# Mutations in a minibinder against a bacterial predicted nucleotidyltransferase

Target sequence: MVNDNNTLTENITRVIHAHAQVDAIYLYGSRAKQTAHAHSDWDIAVVFSHFEPDVKARLLRPQMLEAALERELKLYNQITVIDLEAAPVLLQYSILMSAVKWFDRNVPHVRRVEQSILSKWEKDYERYCL

Starting binder: RRRRRRRKRRVLLEFLELLDVVPNEPLERAIAEFHRVVDRAGPDSFGGFSVDDLLAAFLEQYERFAAQ

Predicted complex (target, then binder):
């Protein structure tokens, strides 16, 4: 069976939607920058649709998606999932600049998250470039 | 890479365990323990979470148990 990126993208997206409500999915890292090798990680960031009020469940959501993806797609030890809204600002900005957006529900929440990241970057990190 | 991924998962589990124990401590000591765990683990060990978001989650959990 030929394994192409379009089919794998569809399968990753399907598995994520089966396990979580998300408003956006981003591929980042070496596969998004086209510097990957065959065993490079699949680096995925998500915007979860809803706030999870249980602290432990909220911290575990990304790992639960990692486990589901690894199991269903047989990509063991090759998946990283992060919660974009909770990520460090340098990583957030890096993702916005280099990521391939695989899914976007086109709701205000996604626009607010992306704008917040750009605003934080412009305020905090432009100083270092000057 | 594989060693870094295993360490990341282990540290996240340690942090989750800390959330269960902390309410038995005064707030000052609880915050000190939070920083000790985070400092020992390093920033890349918490699955892509910022320290600020981890601290907010930690304080949220402490406040909930203190209210019981």

All structures and binding effects described here are computed, not measured.

## Arg2Ala and Asp53Ser

For Arg2Ala with Asp53Ser, the prediction is enhanced binding. Binder position 2 only grazes target Asn77, before and after. In helix 3, Ser53 keeps the aspartate's packing against target Ala86 and adds a hydrogen bond to its backbone, as a small hydroxyl side chain readily can. Binder Ser50 gains a further bond to that backbone, and binder Ala57 now rests on target Leu59. Neither mutation is tested alone, and both pass into the incumbent, the best design so far.

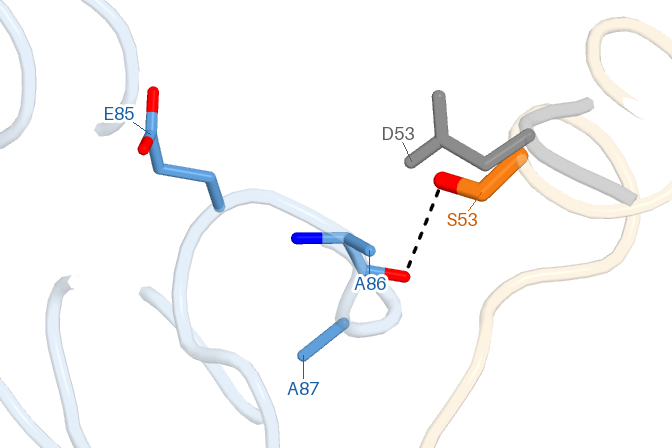
Asp53Ser near target Glu85, Ala86 and Ala87, with the old side chain gray, the new one orange and target residues blue. In every panel, a dashed line is a polar contact in that particular model; only those that persist from model to model count as bonds in the text.

## Lys8Tyr, Phe49Leu and Ser50Val

With Lys8Tyr, Phe49Leu and Ser50Val, the binder is predicted to hold the target far less firmly. No reliable complex emerges, so only the old contacts offer clues. In the incumbent, Lys8 pairs with target Glu66, loop residue Phe49 lies against target Leu59, Pro62 and Ala86, and Ser50 hydrogen-bonds to Ala86. Losing the aromatic ring and the serine hydroxyl may loosen this loop.

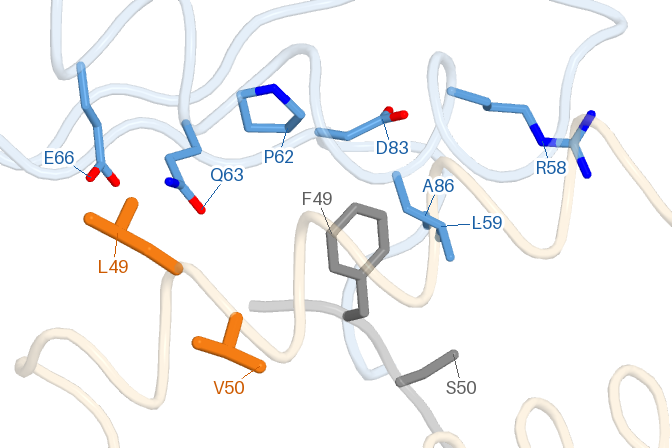
Phe49Leu and Ser50Val overlaid on the incumbent's pose, near target Leu59, Pro62 and Ala86.

## Lys8Trp and Asp20Gly

Lys8Trp and Asp20Gly, both in helix 1, strongly disfavor predicted binding and leave the pose uncertain. They remove salt bridges to target Glu66 and Lys56, respectively. Glycine may also destabilize the helix.

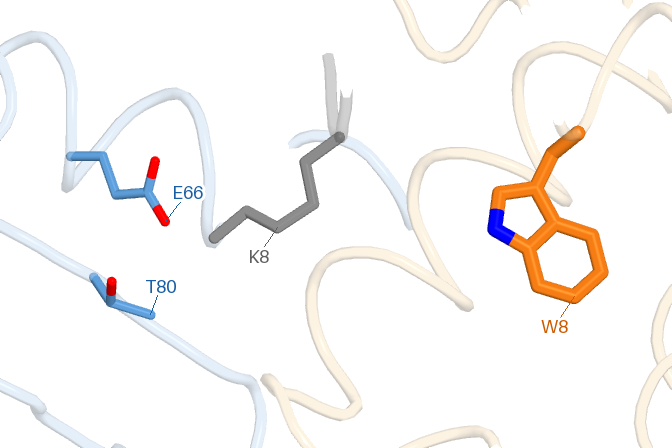
Lys8Trp overlaid on the incumbent's pose, near target Glu66 and Thr80.

## Lys8Glu and Arg64Pro

The Lys8Glu, Arg64Pro variant is computed to bind far more weakly than the incumbent, without a dependable pose. Glu8 would face the like charge of target Glu66. Proline cannot reproduce the hydrogen bond from binder Arg64 to the backbone of target Pro53, and may distort helix 3.

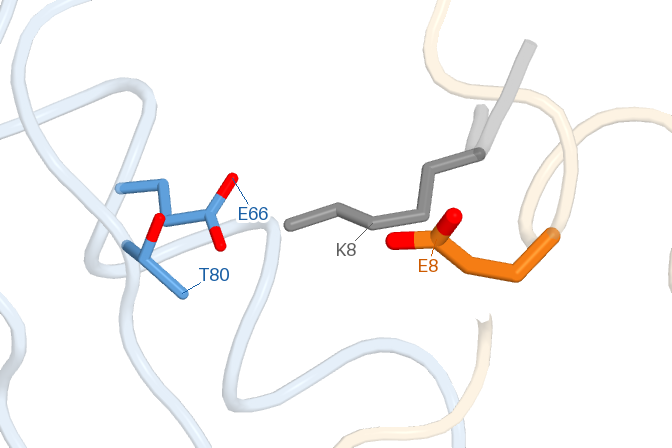
Lys8Glu overlaid on the incumbent's pose, near target Glu66 and Thr80.

## Phe49Gln, Phe58Leu and Arg64Lys

Once Phe49Gln, Phe58Leu and Arg64Lys are introduced, the modelled interaction weakens. Gln49 merely brushes target Leu59, Ala86 and Pro88, and binder Leu54 replaces Ala57 against Leu59. Binder position 58 has no lasting target contact in either form, while Lys64 preserves the bond to target Pro53. The likeliest cause is a polar amide replacing a ring on a hydrophobic patch, though this is not isolated.

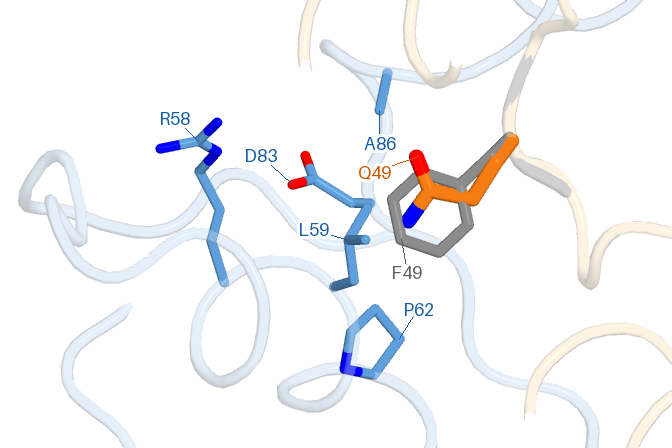
Phe49Gln near target Leu59, Pro62 and Ala86.

## Arg5Ile, Ser50Ala and Glu60Arg

Carrying Arg5Ile, Ser50Ala and Glu60Arg, the design is predicted to be a far weaker binder and cannot be placed reliably. The incumbent's Arg5 forms a salt bridge with target Asp41 and hydrogen bonds with Thr80 and the backbones of Asn77 and Ile79, all impossible for an isoleucine side chain. Ala50 lacks the serine hydroxyl. Binder Glu60 packs against target Val55 and pairs with Arg58, which an arginine would probably repel.

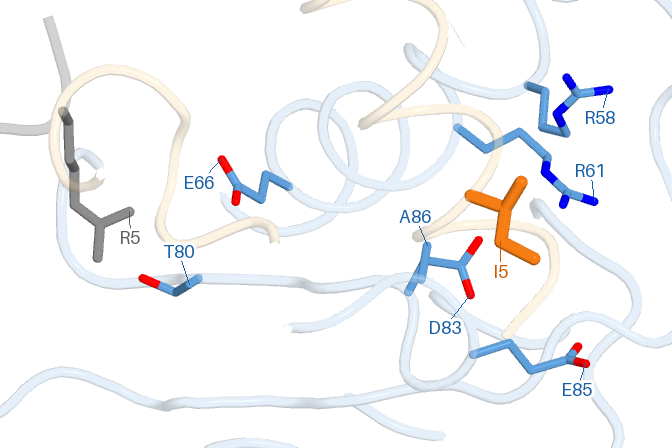
Arg5Ile overlaid on the incumbent's pose, with target Glu66 and Thr80 among the residues drawn.

## Arg5Lys and Leu19Arg

For Arg5Lys with Leu19Arg, the prediction is sharply reduced binding and an unresolved pose. Lysine keeps the charge but lacks arginine's branched array of hydrogen-bond donors. Binder Leu19 lightly touches target Val55, Lys56 and Leu59, a hydrophobic and basic setting that may suit arginine poorly.

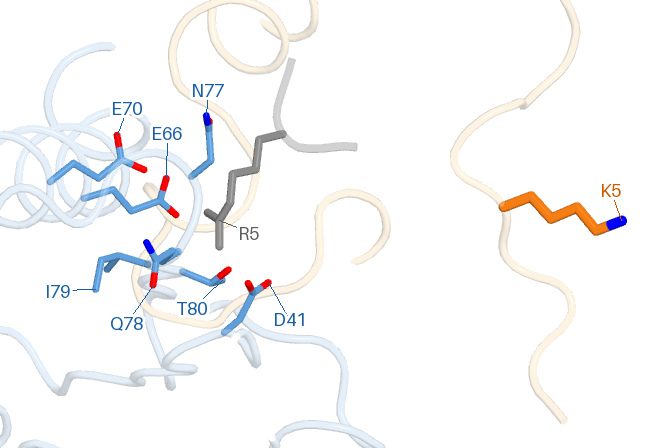
Arg5Lys overlaid on the incumbent's pose, near target Asp41, Asn77 and Thr80.

## Arg5Lys, Lys8Pro and Phe15Tyr

With Arg5Lys, Lys8Pro and Phe15Tyr, the modelled grip is far looser, and no trustworthy arrangement results. Beyond the loss of Arg5, proline may kink helix 1, and tyrosine adds a hydroxyl to the ring that lies on target Leu59.

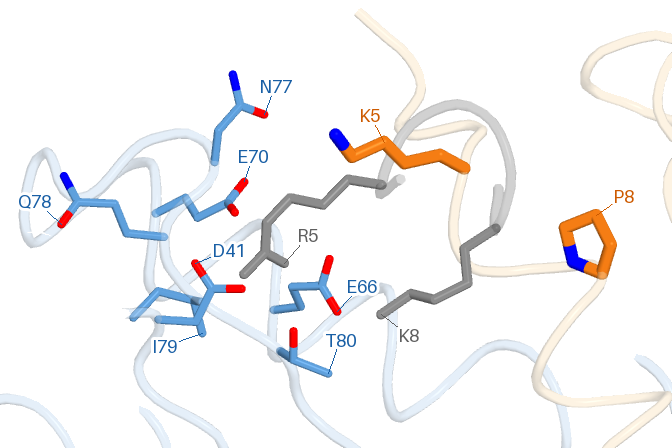
Arg5Lys and Lys8Pro, with target Asp41, Glu66 and Asn77.

## Arg5Tyr and Glu60Val

Arg5Tyr and Glu60Val at the interface heavily disfavor computed binding, leaving the complex ill-defined. Both new side chains are neutral, so the binder gives up salt bridges to target Asp41 and Arg58 from separate helices.

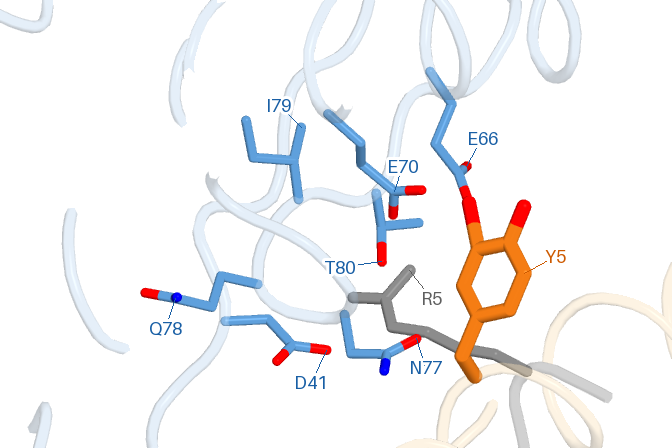
Arg5Tyr, with target Asp41, Asn77 and Thr80.

## Leu16Ile and Asp20Asn

The Leu16Ile, Asp20Asn variant is expected to bind much more weakly than the incumbent and has no settled pose. Binder Leu16 nestles against target Lys56, Leu59 and Leu60, where isoleucine's branch near the backbone may fit poorly. Asparagine keeps the size of Asp20 but loses the charge that attracts Lys56.

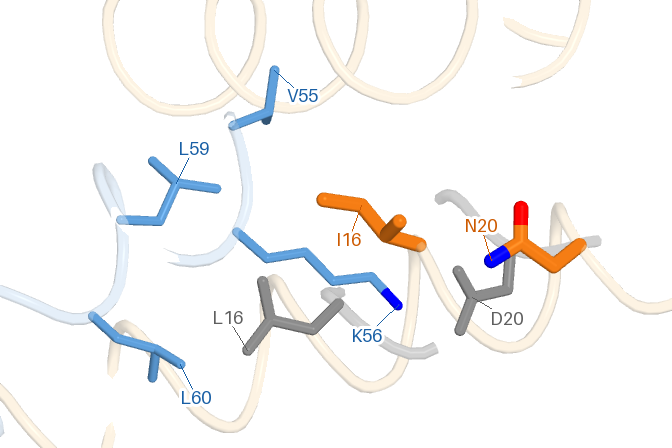
Leu16Ile and Asp20Asn overlaid on the incumbent's pose, near target Lys56, Leu59 and Leu60.

## Arg1Ser, Lys8Gln and Asp39Glu

Once Arg1Ser, Lys8Gln and Asp39Glu are introduced, the predicted interaction strengthens, and this variant becomes the incumbent. Ser1 gives up the arginine's salt bridge to target Asp41 and its bond to the His39 backbone. Gln8 no longer engages target Glu66, and position 39 in binder helix 2 remains without steady target contact. Binder Arg9 gains packing on target Gln63, while Arg5 loses its bonds to Ile79 and Thr80.

These contacts do not explain the gain. They do suggest that losing the Lys8 salt bridge is not enough to account for the earlier setbacks.

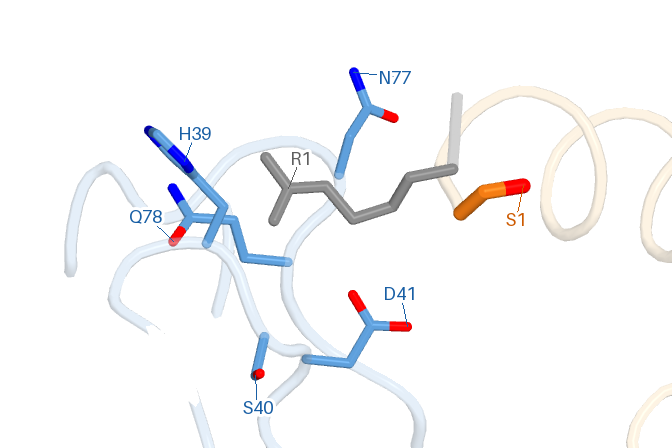
Arg1Ser near target His39, Ser40 and Asp41.

## Leu16Pro and Leu19Phe

Carrying Leu16Pro and Leu19Phe, the design is computed to be a far weaker binder than the new incumbent, with an indeterminate pose. Proline probably disrupts helix 1 where it meets target Leu59 and Leu60. Phenylalanine may crowd target Lys56, against which Leu19 now packs.

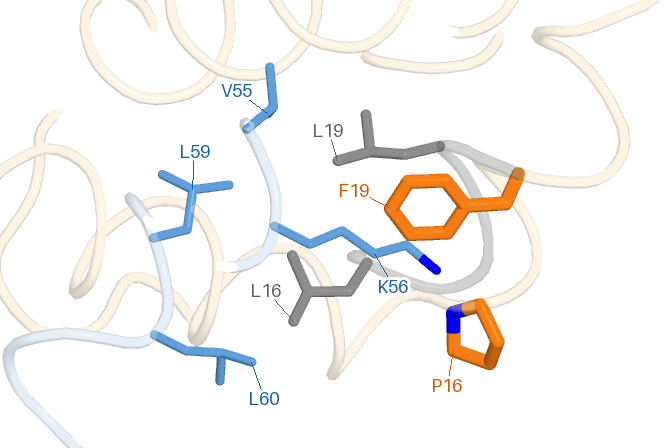
Leu16Pro and Leu19Phe overlaid on the incumbent's pose, near target Lys56, Leu59 and Leu60.

## Arg5Met, Arg9Ser and Glu60Val

For Arg5Met, Arg9Ser and Glu60Val, the prediction is greatly reduced binding and no credible pose. Binder Arg9 bridges target Glu66 and Glu70, and serine has neither the reach nor the charge to do so. Met5 and Val60 also forfeit the pairings with target Asp41 and Arg58.

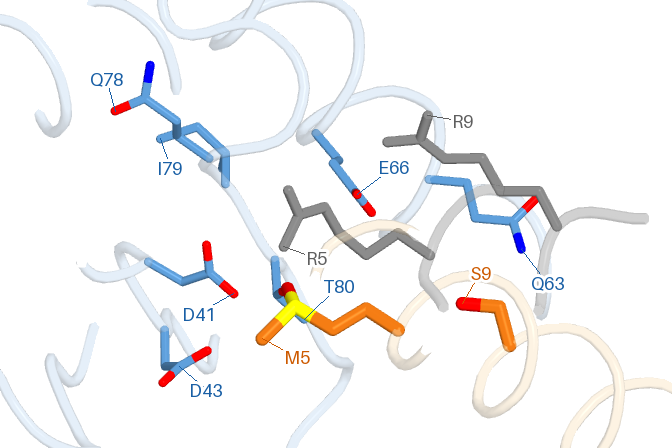
Arg5Met and Arg9Ser, with target Asp41, Gln63 and Glu66.

## Glu60Ile and Arg64Lys

With Glu60Ile and Arg64Lys, the binder is modelled as holding the target far less firmly, and its placement is uncertain. Isoleucine could pack on target Val55 but cannot pair with Arg58. Because Lys64 retains the Pro53 bond in an earlier round, Glu60Ile is the likelier cause.

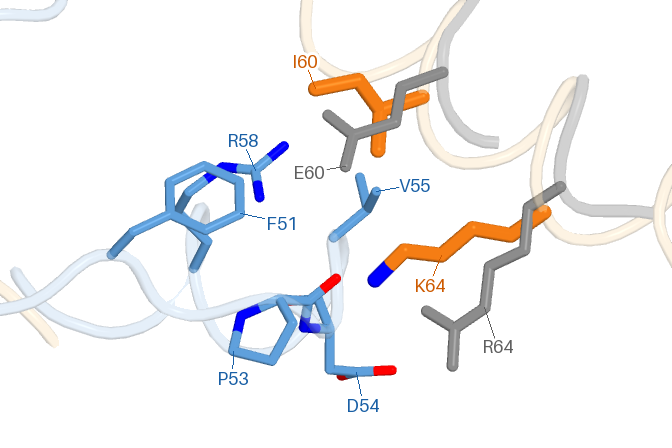
Glu60Ile and Arg64Lys overlaid on the incumbent's pose, near target Pro53, Val55 and Arg58.

## Arg6Glu, Leu12Val and Asp20Asn

Arg6Glu, Leu12Val and Asp20Asn in helix 1 strongly disfavor predicted binding and yield no convincing complex. Binder Arg6 has no persistent target contact, and Leu12 only skims target Leu59, Leu60 and Gln63. The clearest loss is the Asp20 salt bridge to target Lys56, although the charge reversal or the shorter valine may contribute.

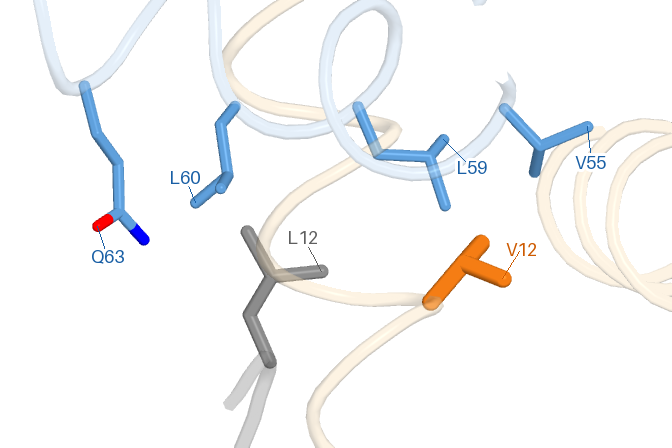
Leu12Val overlaid on the incumbent's pose, near target Leu59, Leu60 and Gln63.

## Arg9Ala and Glu60Gln

The Arg9Ala, Glu60Gln variant is predicted to bind far more weakly than the incumbent, with no well-defined pose. Alanine cannot reach target Glu66 or Glu70, and glutamine offers target Arg58 the shape of glutamate without its charge. Either loss could be responsible.

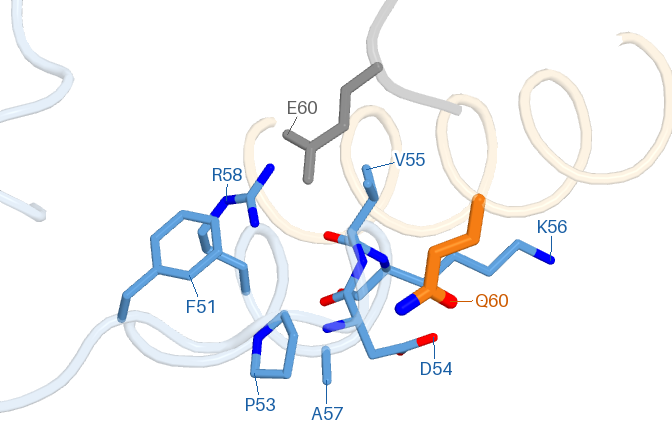
Glu60Gln overlaid on the incumbent's pose, near target Val55 and Arg58.

## Val37Phe and Arg64Lys

Once Val37Phe and Arg64Lys are introduced, the computed interaction strengthens, and both are retained. Position 37 in binder helix 2 has no steady target contact before or after. Lys64 keeps the bond to the backbone of target Pro53, and binder Arg9 stops packing on Gln63. The contacts leave the improvement unexplained, although Phe37 might alter packing within the binder.

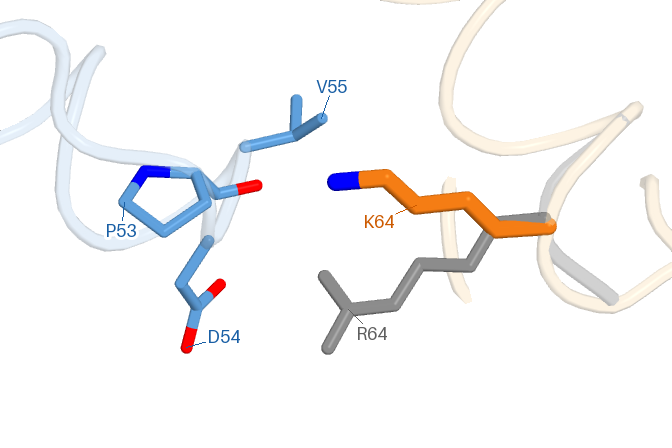
Arg64Lys near target Pro53, Asp54 and Val55.

## Final design and target preferences

The best design carries Arg1Ser, Arg2Ala, Lys8Gln, Val37Phe, Asp39Glu, Asp53Ser and Arg64Lys. Its predicted binding is far better than that of the start, and its interface is modelled with confidence.

Final binder: SARRRRRQRRVLLEFLELLDVVPNEPLERAIAEFHRFVERAGPDSFGGFSVDSLLAAFLEQYEKFAAQ

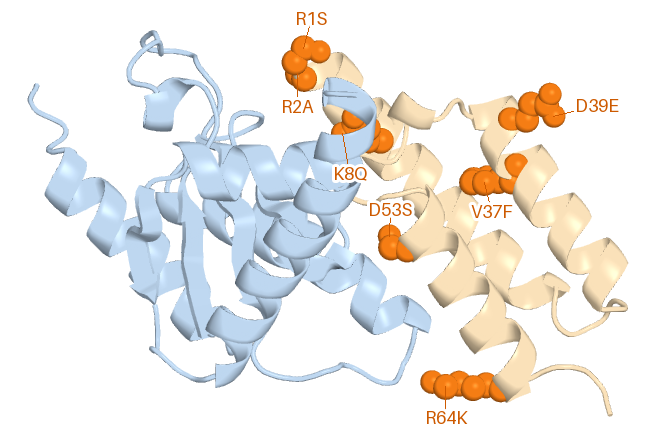
The final complex, with the target pale blue, the binder pale orange and side chains that differ from the start as orange spheres.

The predictions favor a hydrophobic center on target Leu59, covered by binder Leu12, Phe15, Leu16, Phe49 and Ala57. Around it they favor complementary charges: binder Arg5 with target Asp41, Arg9 with Glu66 and Glu70, Asp20 with Lys56, and Glu60 with Arg58. Serines at binder positions 50 and 53 suit the backbone of target Ala86, and either lysine or arginine at position 64 reaches that of Pro53. Binder positions 1, 2 and 8 can do without their positive charge.

The predictions argue against neutralizing or reversing the retained charge pairs, replacing Arg5 even with lysine, altering Leu16 or Phe49, and placing proline in the contacting helices. Because every round combines mutations, these preferences for individual positions remain inferences.